What a Bacteroides lipocalin-like domain asks of a small helical binder

The target is a lipocalin-like domain-containing protein from Bacteroides, and the sequence used may be one domain of it. The binder is a minibinder of 64 residues, built from four helices. Every structure here is modelled, and each change in binding is a structure-prediction model's judgement of the interface; nothing is measured in a laboratory.

Target sequence: MKTMMKLFSFSLFTLLTLFTVTGCSDDDSDLTALIGESVWKGKLTSVFDGVSYENDVRIEFYQDGTGIFCEVKTEERYDEFTYQLSDNGIQFTTVREGAPLKGYWWLLECSDNQLSLRTHIGDEANYHLLEIERLR
Starting binder sequence: SAEELLRLFLEFRPDARRAISLMVKRRARAQGATSREEILAVIRSALEEMRDPDPEARARAQGQ

The predicted pose of the binder on its target:
Amino acid sequence: MKTMMKLFSFSLFTLLTLFTVTGCSDDDSDLTALIGESVWKGKLTSVFDGVSYENDVRIEFYQDGTGIFCEVKTEERYDEFTYQLSDNGIQFTTVREGAPLKGYWWLLECSDNQLSLRTHIGDEANYHLLEIERLR
Amino acid sequence: SAEELLRLFLEFRPDARRAISLMVKRRARAQGATSREEILAVIRSALEEMRDPDPEARARAQGQ
């Protein structure tokens, strides 16, 4: 019993391992520096009532807090947006009603060349997931 | 306690756990948190934020 207490708080060891292991520099990138003037491509997954739809996308972020979002499979429609960074996500504002790139998107992955973001954290039936890689 | 924090973390769904893990790592690095106590404080703060998320209010508070 005391030996297990001295090995200490398996819970503490587990937590430290979960949160500090493999903290590569890629996962630690400063979000402001990462996207201040950048172009990304990838995949948008949109889930409506559990039904998943995928589209290829391109996103350009400009230093002034604006950008464009292009969906390839839907006639290359693009949306002009504004964005605001926080330490755990990005708030997007897009004028077009029905545009997918709006609201708050939580960071799931953030490195020099890879971003993953999703809406509606905790909802597996209705959400958007953006998985993009840097072009420049 | 560490046991309490681990139990709370494991009650989240997988996508939320992924978001929490990244948030904790980025915040701990940004604060220079290296001690057990500092890291546990970062974890507790992140779990509390994710338990009652209000992203629109948070976005307004951080920038207009």

The site on the target has three parts. A greasy helix runs from S11 to F19, rich in leucine. Beside it, strands offer Y104, W106, L107 and L108, with E109 and R118 as charged neighbours. Around these lie loops carrying D27, D28, D87, N88, H120, I121, G122 and E124, so much of the rim is acidic. In the starting binder, helix 1 and helix 3 lie largely against the greasy helix, helix 2 runs past the strands and acidic loops, and helix 4 reaches Y104. Each variant below is compared with the reference, the best design so far, which at first is the starting binder.

What happens with L6F + R27Q + R36K? In the reference, binder L6 sits against target S11, T14 and L15, R27 forms a salt bridge with target D87, and R36 lies against target L16. The variant is expected to be a much weaker binder, so the reference stays. The model does not place the three new side chains reliably, so their contacts cannot be read. One likely cost is at position 27, where glutamine has no charge to pair with D87, but the three mutations are not separated.

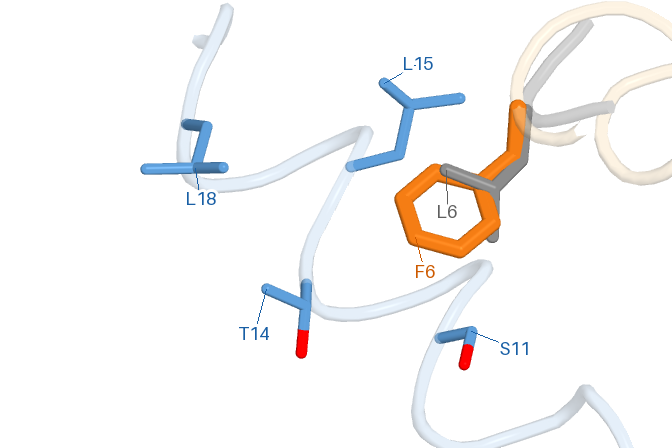
Close-up of L6F, with target residues S11, T14, L15 and L18; the old side chain is gray, the new one orange and the target blue. Throughout, dashed lines are the polar contacts of just the one model drawn; the discussion ignores those that don't recur across predictions.

What does R13N do? R13 is in the loop between helices 1 and 2 and lies against target G122 and E124. Predicted binding is improved, and R13N becomes part of the reference. The N13 side chain hydrogen-bonds to E124 and to the backbone of I121, while binder D15 moves out of E124's range and rests on L108. A short, neutral, polar side chain probably suits this loop because it can hydrogen-bond there.

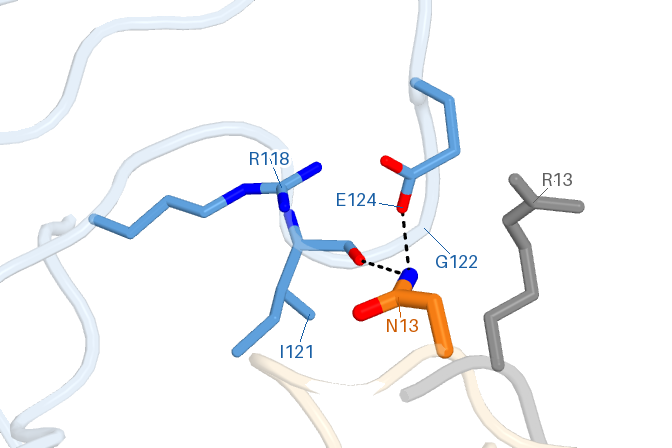
Close-up of R13N, with target residues R118, I121, G122 and E124.

How does K25R + L40M + I43V fare? K25, on helix 2, hydrogen-bonds to target T22; on helix 3, L40 rests on target L12 and I43 on target F19. This variant is predicted to bind much more weakly and is dropped. R25 comes only loosely near T20, M40 meets S9 and F13, and V43 meets L16 instead of F19. The whole binder shifts, and L6 loses T14 and L15. Valine's smaller size may leave F19 less well covered, though the trial cannot say which mutation matters most.

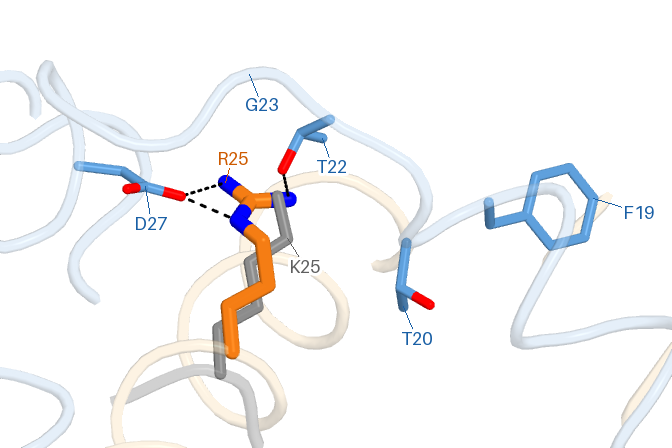
Close-up of K25R, with target residues F19, T20, T22, G23 and D27.

Does A2E matter? A2, near the start of helix 1, touches target S11 and L12. Predicted binding is essentially unchanged, and the reference is kept. E2 still lies against L12 but no longer makes a clear contact with S11. The new charge finds no partner on the target, which may be why it brings no gain.

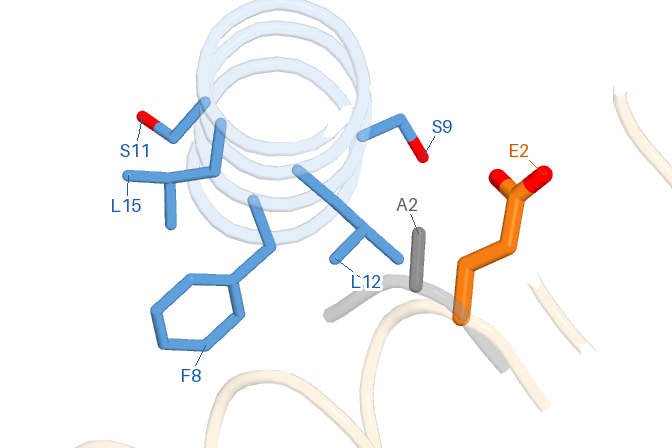
Close-up of A2E, with target residues F8, S9, S11, L12 and L15.

What if a small residue in helix 2 becomes large, as in A19Y? A19 is only loosely near target L107, L108 and I121. The model expects a weaker binder, so A19 remains. Yet Y19 gains contacts, lying against N88, W106 and I121 and hydrogen-bonding to N88. The contacts do not explain the loss; the tyrosine may simply be too bulky here.

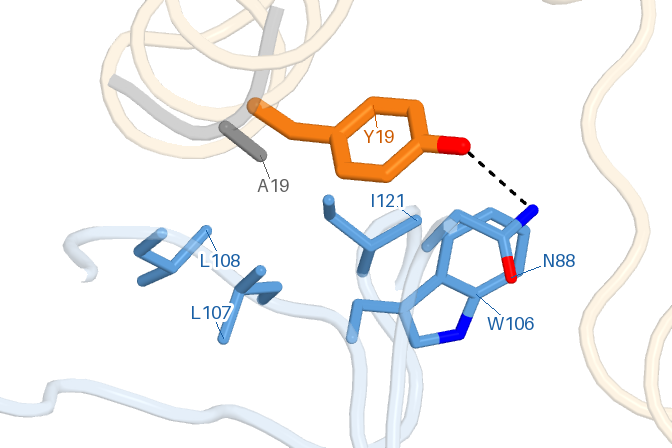
Close-up of A19Y, with target residues N88, W106, L107, L108 and I121.

And A19S + L22F + I39Q? A19 is again the loosely placed alanine, L22 covers target L107, L108 and E109, and I39 on helix 3 rests on target L16. Predicted binding is greatly reduced, and none of the three is kept. S19 hydrogen-bonds to N88, F22 touches L107 and C110 but leaves L108 and E109, and Q39 stays on L16. Elsewhere, N13 loses its hydrogen bonds to I121 and E124, a plausible part of the cost, but the mutations cannot be ranked.

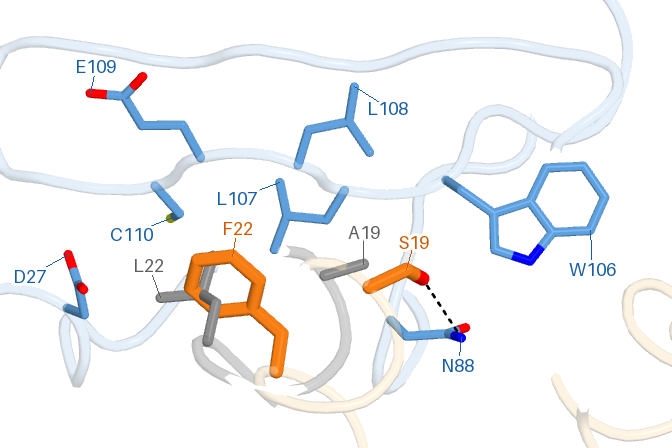
Close-up of L22F and A19S, with target residues D27, N88, W106, L107, L108, E109 and C110.

What comes of S21A + A30R + M50L? S21 touches target F19, A30 has no steady contact with the target, and M50 lies against target W106 and I121. This variant is expected to be a stronger binder, and all three mutations enter the reference. A21 and L50 keep their predecessors' contacts, while R30 forms a salt bridge with D87. Unmutated E56, on helix 4, now hydrogen-bonds to W106 and to the backbone of H120. Opposite charges at R30 and D87 probably help, but the three are untested singly.

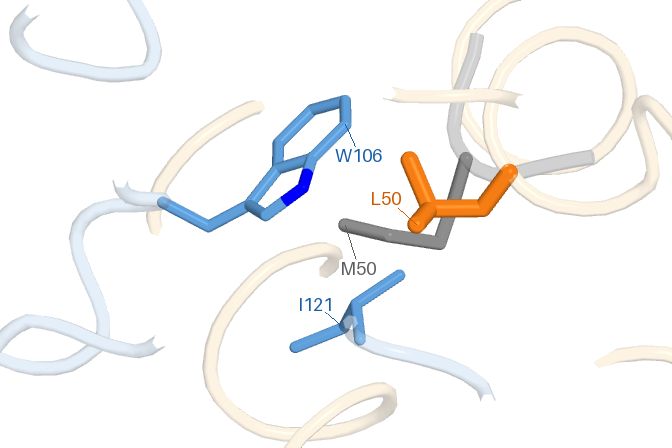
Close-up of M50L, with target residues W106 and I121.

Can the binder do without its acids, as in D15A + I20M + E56Y? D15 pairs with target R118 and touches L108, I20 covers target F19, and E56 touches Y104, W106 and H120, with side-chain hydrogen bonds to W106 and to the backbone of H120 and I121. Predicted binding falls sharply, and the reference stands. A15 only touches R118, M20 still covers F19, and Y56 moves to Q91 and Y104. Losing the charge pair and hydrogen bonds is the likeliest reason, with the shares unknown.

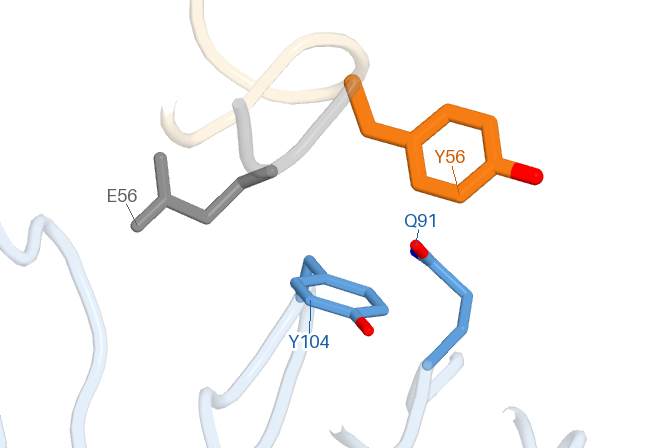
Close-up of E56Y, with the old binder laid onto the new pose and target residues Q91 and Y104.

What does E56V show on its own? The residue replaced is the same E56, with its contacts to Y104, W106 and H120 and its hydrogen bonds. The variant is predicted to be a weaker binder, and E56 stays. V56 has no steady contact with the target; nearby, P55 and A59 lose W106, and R60 loses Q91. Valine's side chain cannot hydrogen-bond, which probably accounts for much of the drop.

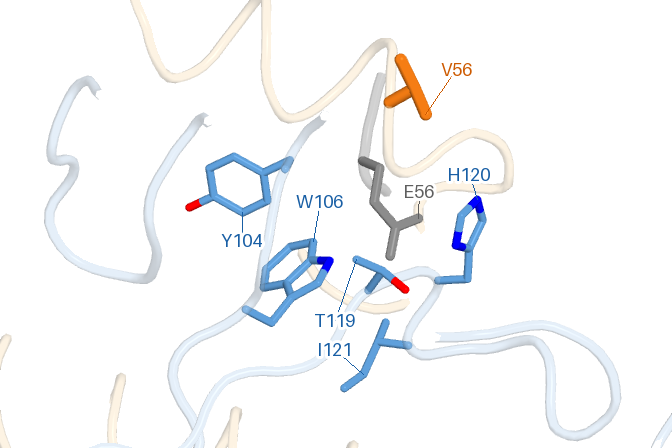
Close-up of E56V, with target residues Y104, W106, T119, H120 and I121.

Does A2E + S45E + D54Y change anything? A2 touches target S11 and L12, while S45 on helix 3 and D54 in the loop before helix 4 have no steady target contact. Predicted binding is about the same, so the reference is retained. E2 keeps L12, and E45 and Y54 still make no steady contact. Residues that hardly meet the target probably have little to lose.

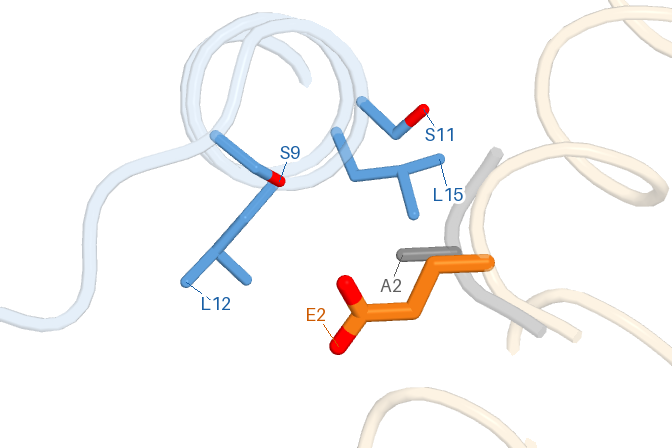
Close-up of A2E, with target residues S9, S11, L12 and L15.

What if position 13 becomes arginine again, as N13R? N13 hydrogen-bonds to target E124 and to the backbone of I121. The model now expects a much weaker binder, and N13 is kept. R13 does form a salt bridge with E124 and touches G122, but the bond to I121 is gone, and R29 loses its contacts with target D28. The added charge pair evidently does not make up for this, though the contacts only partly explain so large a drop.

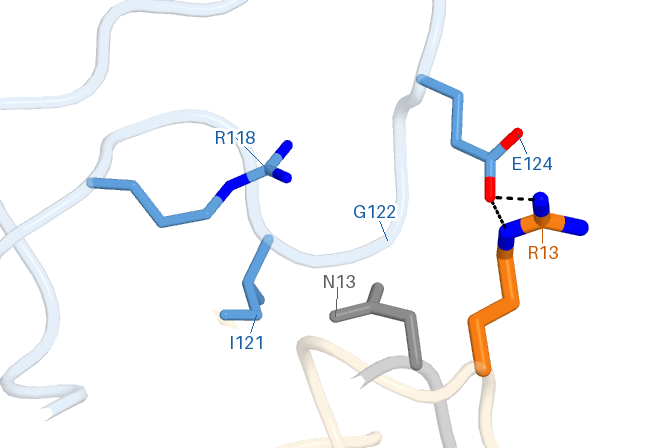
Close-up of N13R, with target residues R118, I121, G122 and E124.

How does A2E + E49T + D54Y compare? A2 touches S11 and L12, E49 on helix 3 hydrogen-bonds to target N88, and D54 has no steady contact. Predicted binding is reduced, and the reference is unchanged. E2 keeps L12, T49 lies against W106, and Y54 against Y104. The binder shifts, costing L6 its contact with T14 and R29 its salt bridge with D28. Since A2E and D54Y came without loss in an earlier combination, E49T and its missing bond to N88 are the likelier cause, but not a proven one.

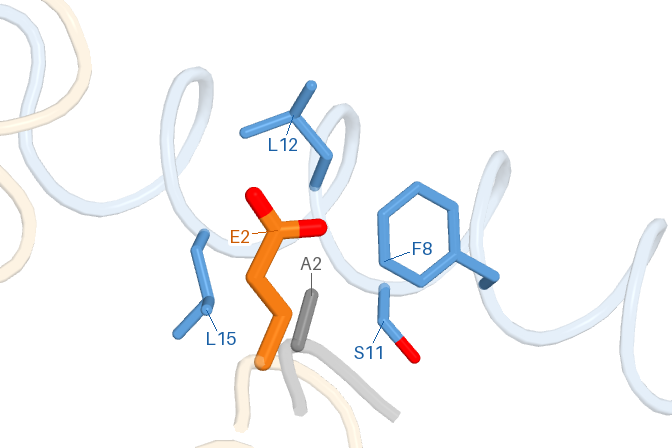
Close-up of A2E, with target residues F8, S11, L12 and L15.

What about F9Y + I20M + E49K? F9 on helix 1 lies against target L18 and F19, I20 covers F19, and E49 hydrogen-bonds to N88. A much weaker binder is predicted, and all three mutations are set aside. Y9 is only loosely near I121, M20 turns to L15, and K49 touches N88 and W106. The binder shifts, and E56 loses its hydrogen bond to W106. Tyrosine's polar hydroxyl may sit poorly in the greasy patch that F9 fills, but the effects are mixed.

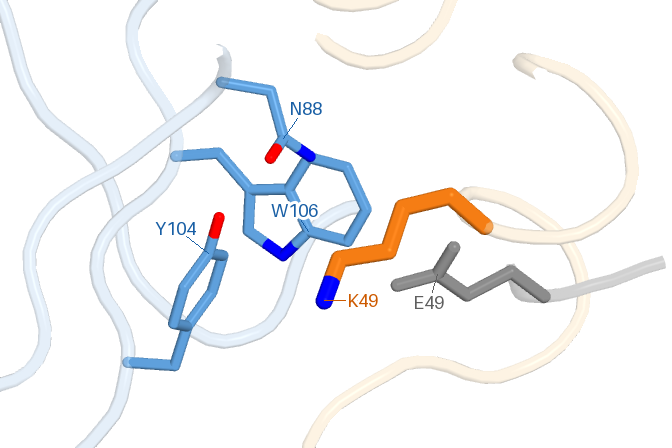
Close-up of E49K, with target residues N88, Y104 and W106.

Would a larger aromatic ring serve better at position 22, as in L22W? L22 covers target L107, L108 and E109. Predicted binding is reduced, so leucine stays. W22 keeps all three contacts, adds C110, and hydrogen-bonds to the backbone of L108. The contact list does not explain the loss; tryptophan's bulk is a possible reason.

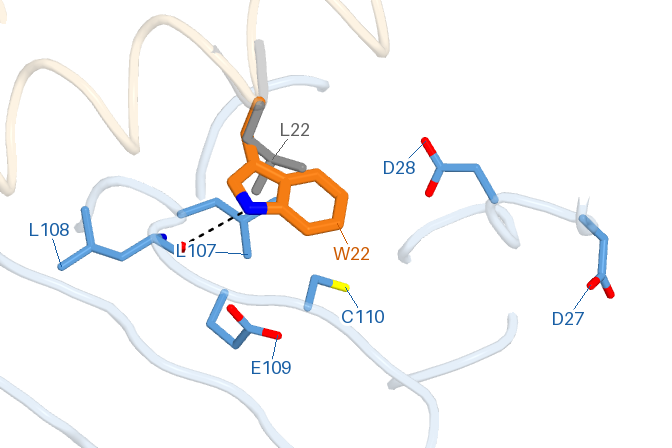
Close-up of L22W, with target residues D27, D28, L107, L108, E109 and C110.

What follows from L6A + R18D + E56L? L6 lies against S11, T14 and L15, R18 on helix 2 touches target L108 and pairs with E109, and E56 holds W106, H120 and I121. The variant is expected to bind far more weakly and is not adopted. A6 and L56 have no steady contact, and D18 keeps only L108. The binder also shifts. At position 18, a negative charge cannot pair with E109 and would tend to repel it, one likely cost among several.

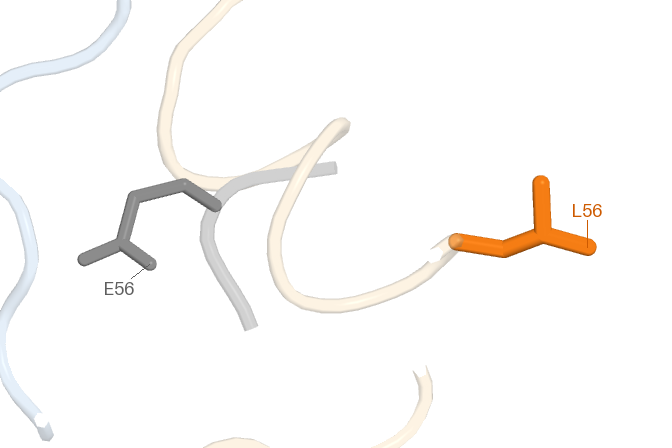
Close-up of E56L, with the old binder laid onto the new pose and no target residue close enough to be drawn.

And L22Y + R27H + R29H? L22 covers L107, L108 and E109, R27 pairs with target D87, and R29 pairs with target D28. Predicted binding is much reduced, and the reference holds. Y22 keeps its contacts and adds C110; H27 touches D87 and hydrogen-bonds to N88; H29 leaves D28 for the target's C24. E56 loses W106 and the backbone of H120. Histidine is mostly uncharged at neutral pH, so it is probably a poorer partner for these aspartates.

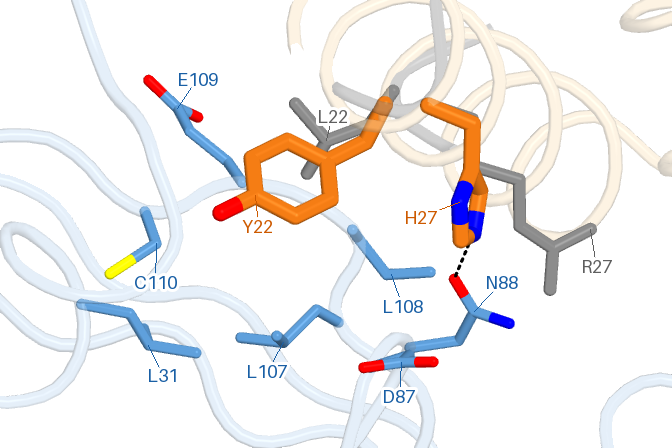
Close-up of L22Y and R27H, with target residues L31, D87, N88, L107, L108, E109 and C110.

What does E49R do alone? E49 hydrogen-bonds to target N88. The model predicts a much weaker binder, and E49 is retained. R49 lies against Y104 and W106, the binder shifts, and L6 loses T14 and L15. Contact with two aromatic residues apparently does not repay the lost hydrogen bond and the disturbed helix 1.

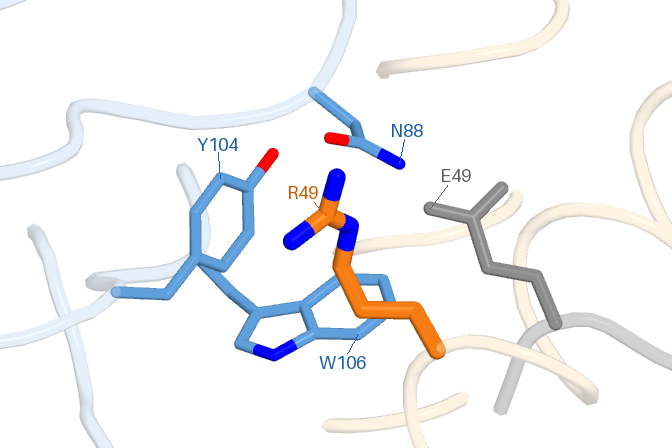
Close-up of E49R, with target residues N88, Y104 and W106.

How does A19G + R27I + I39L turn out? A19 is loosely near L107, L108 and I121, R27 pairs with D87, and I39 lies against target L16 and V21. Predicted binding is far lower, and the reference remains. G19 is still only loosely near L107 and L108, I27 has no steady contact, and L39 keeps L16 but not V21. R18 also loses L108. Isoleucine has no charge to offer D87, a probable contributor, though the trial does not isolate it.

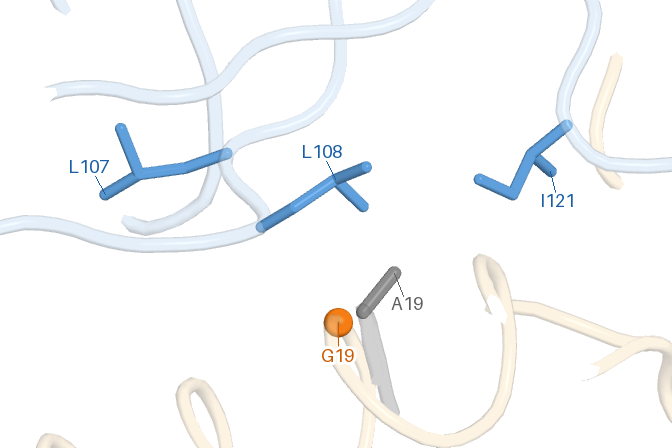
Close-up of A19G, with target residues L107, L108 and I121.

Which design is best overall? It is the one carrying R13N, S21A, A30R and M50L, predicted to be a much stronger binder than the start.

Final binder sequence: SAEELLRLFLEFNPDARRAIALMVKRRARRQGATSREEILAVIRSALEELRDPDPEARARAQGQ

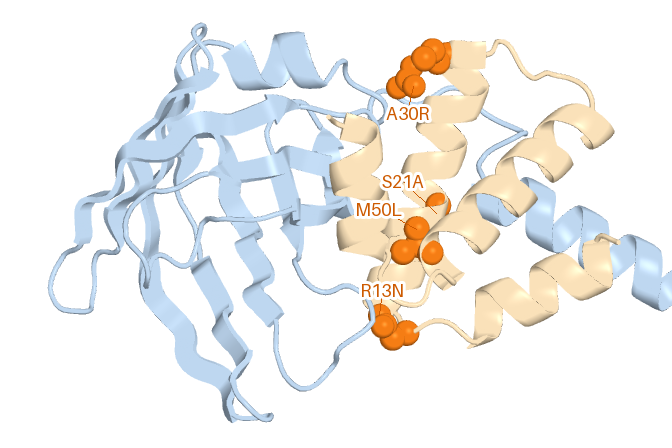
The whole final complex, with the target in pale blue, the binder in pale orange and the side chains that differ from the start as orange spheres.

What, then, does this target want from a binder? The predictions favor greasy side chains facing its leucine-rich helix: L6 and F9 from helix 1, I20, A21 and V24 from helix 2, and I39, L40 and I43 from helix 3. Changes at 6 and 9 appear only in much weaker combinations, so their own share stays open.

Against the acidic rim, the predictions favor arginine: R27 and R30 at D87, R29 at D28 and R18 at E109. Every replacement tried at 27 (Q, H and I) sits in a much weaker combination. Positive charge is not welcome everywhere, however. Position 13 favors asparagine over arginine in both direct comparisons, despite E124 nearby.

Two binder acids also earn their place. E56 reaches W106, H120 and I121, and losing it alone weakens predicted binding; E49 holds N88, and arginine there is much worse. D15 pairs with R118, though it was changed only in company. Near the strands, L22 and A19 are best left modest in size, since L22W and A19Y each reduce predicted binding even while adding contacts. Position 2 tolerates glutamate but gains nothing from it.

The things to avoid are uncharged replacements for the arginine at D87, loss of the acids at 49 and 56, and bulk at 19 and 22. A longer contact list is not by itself a sign of a better binder.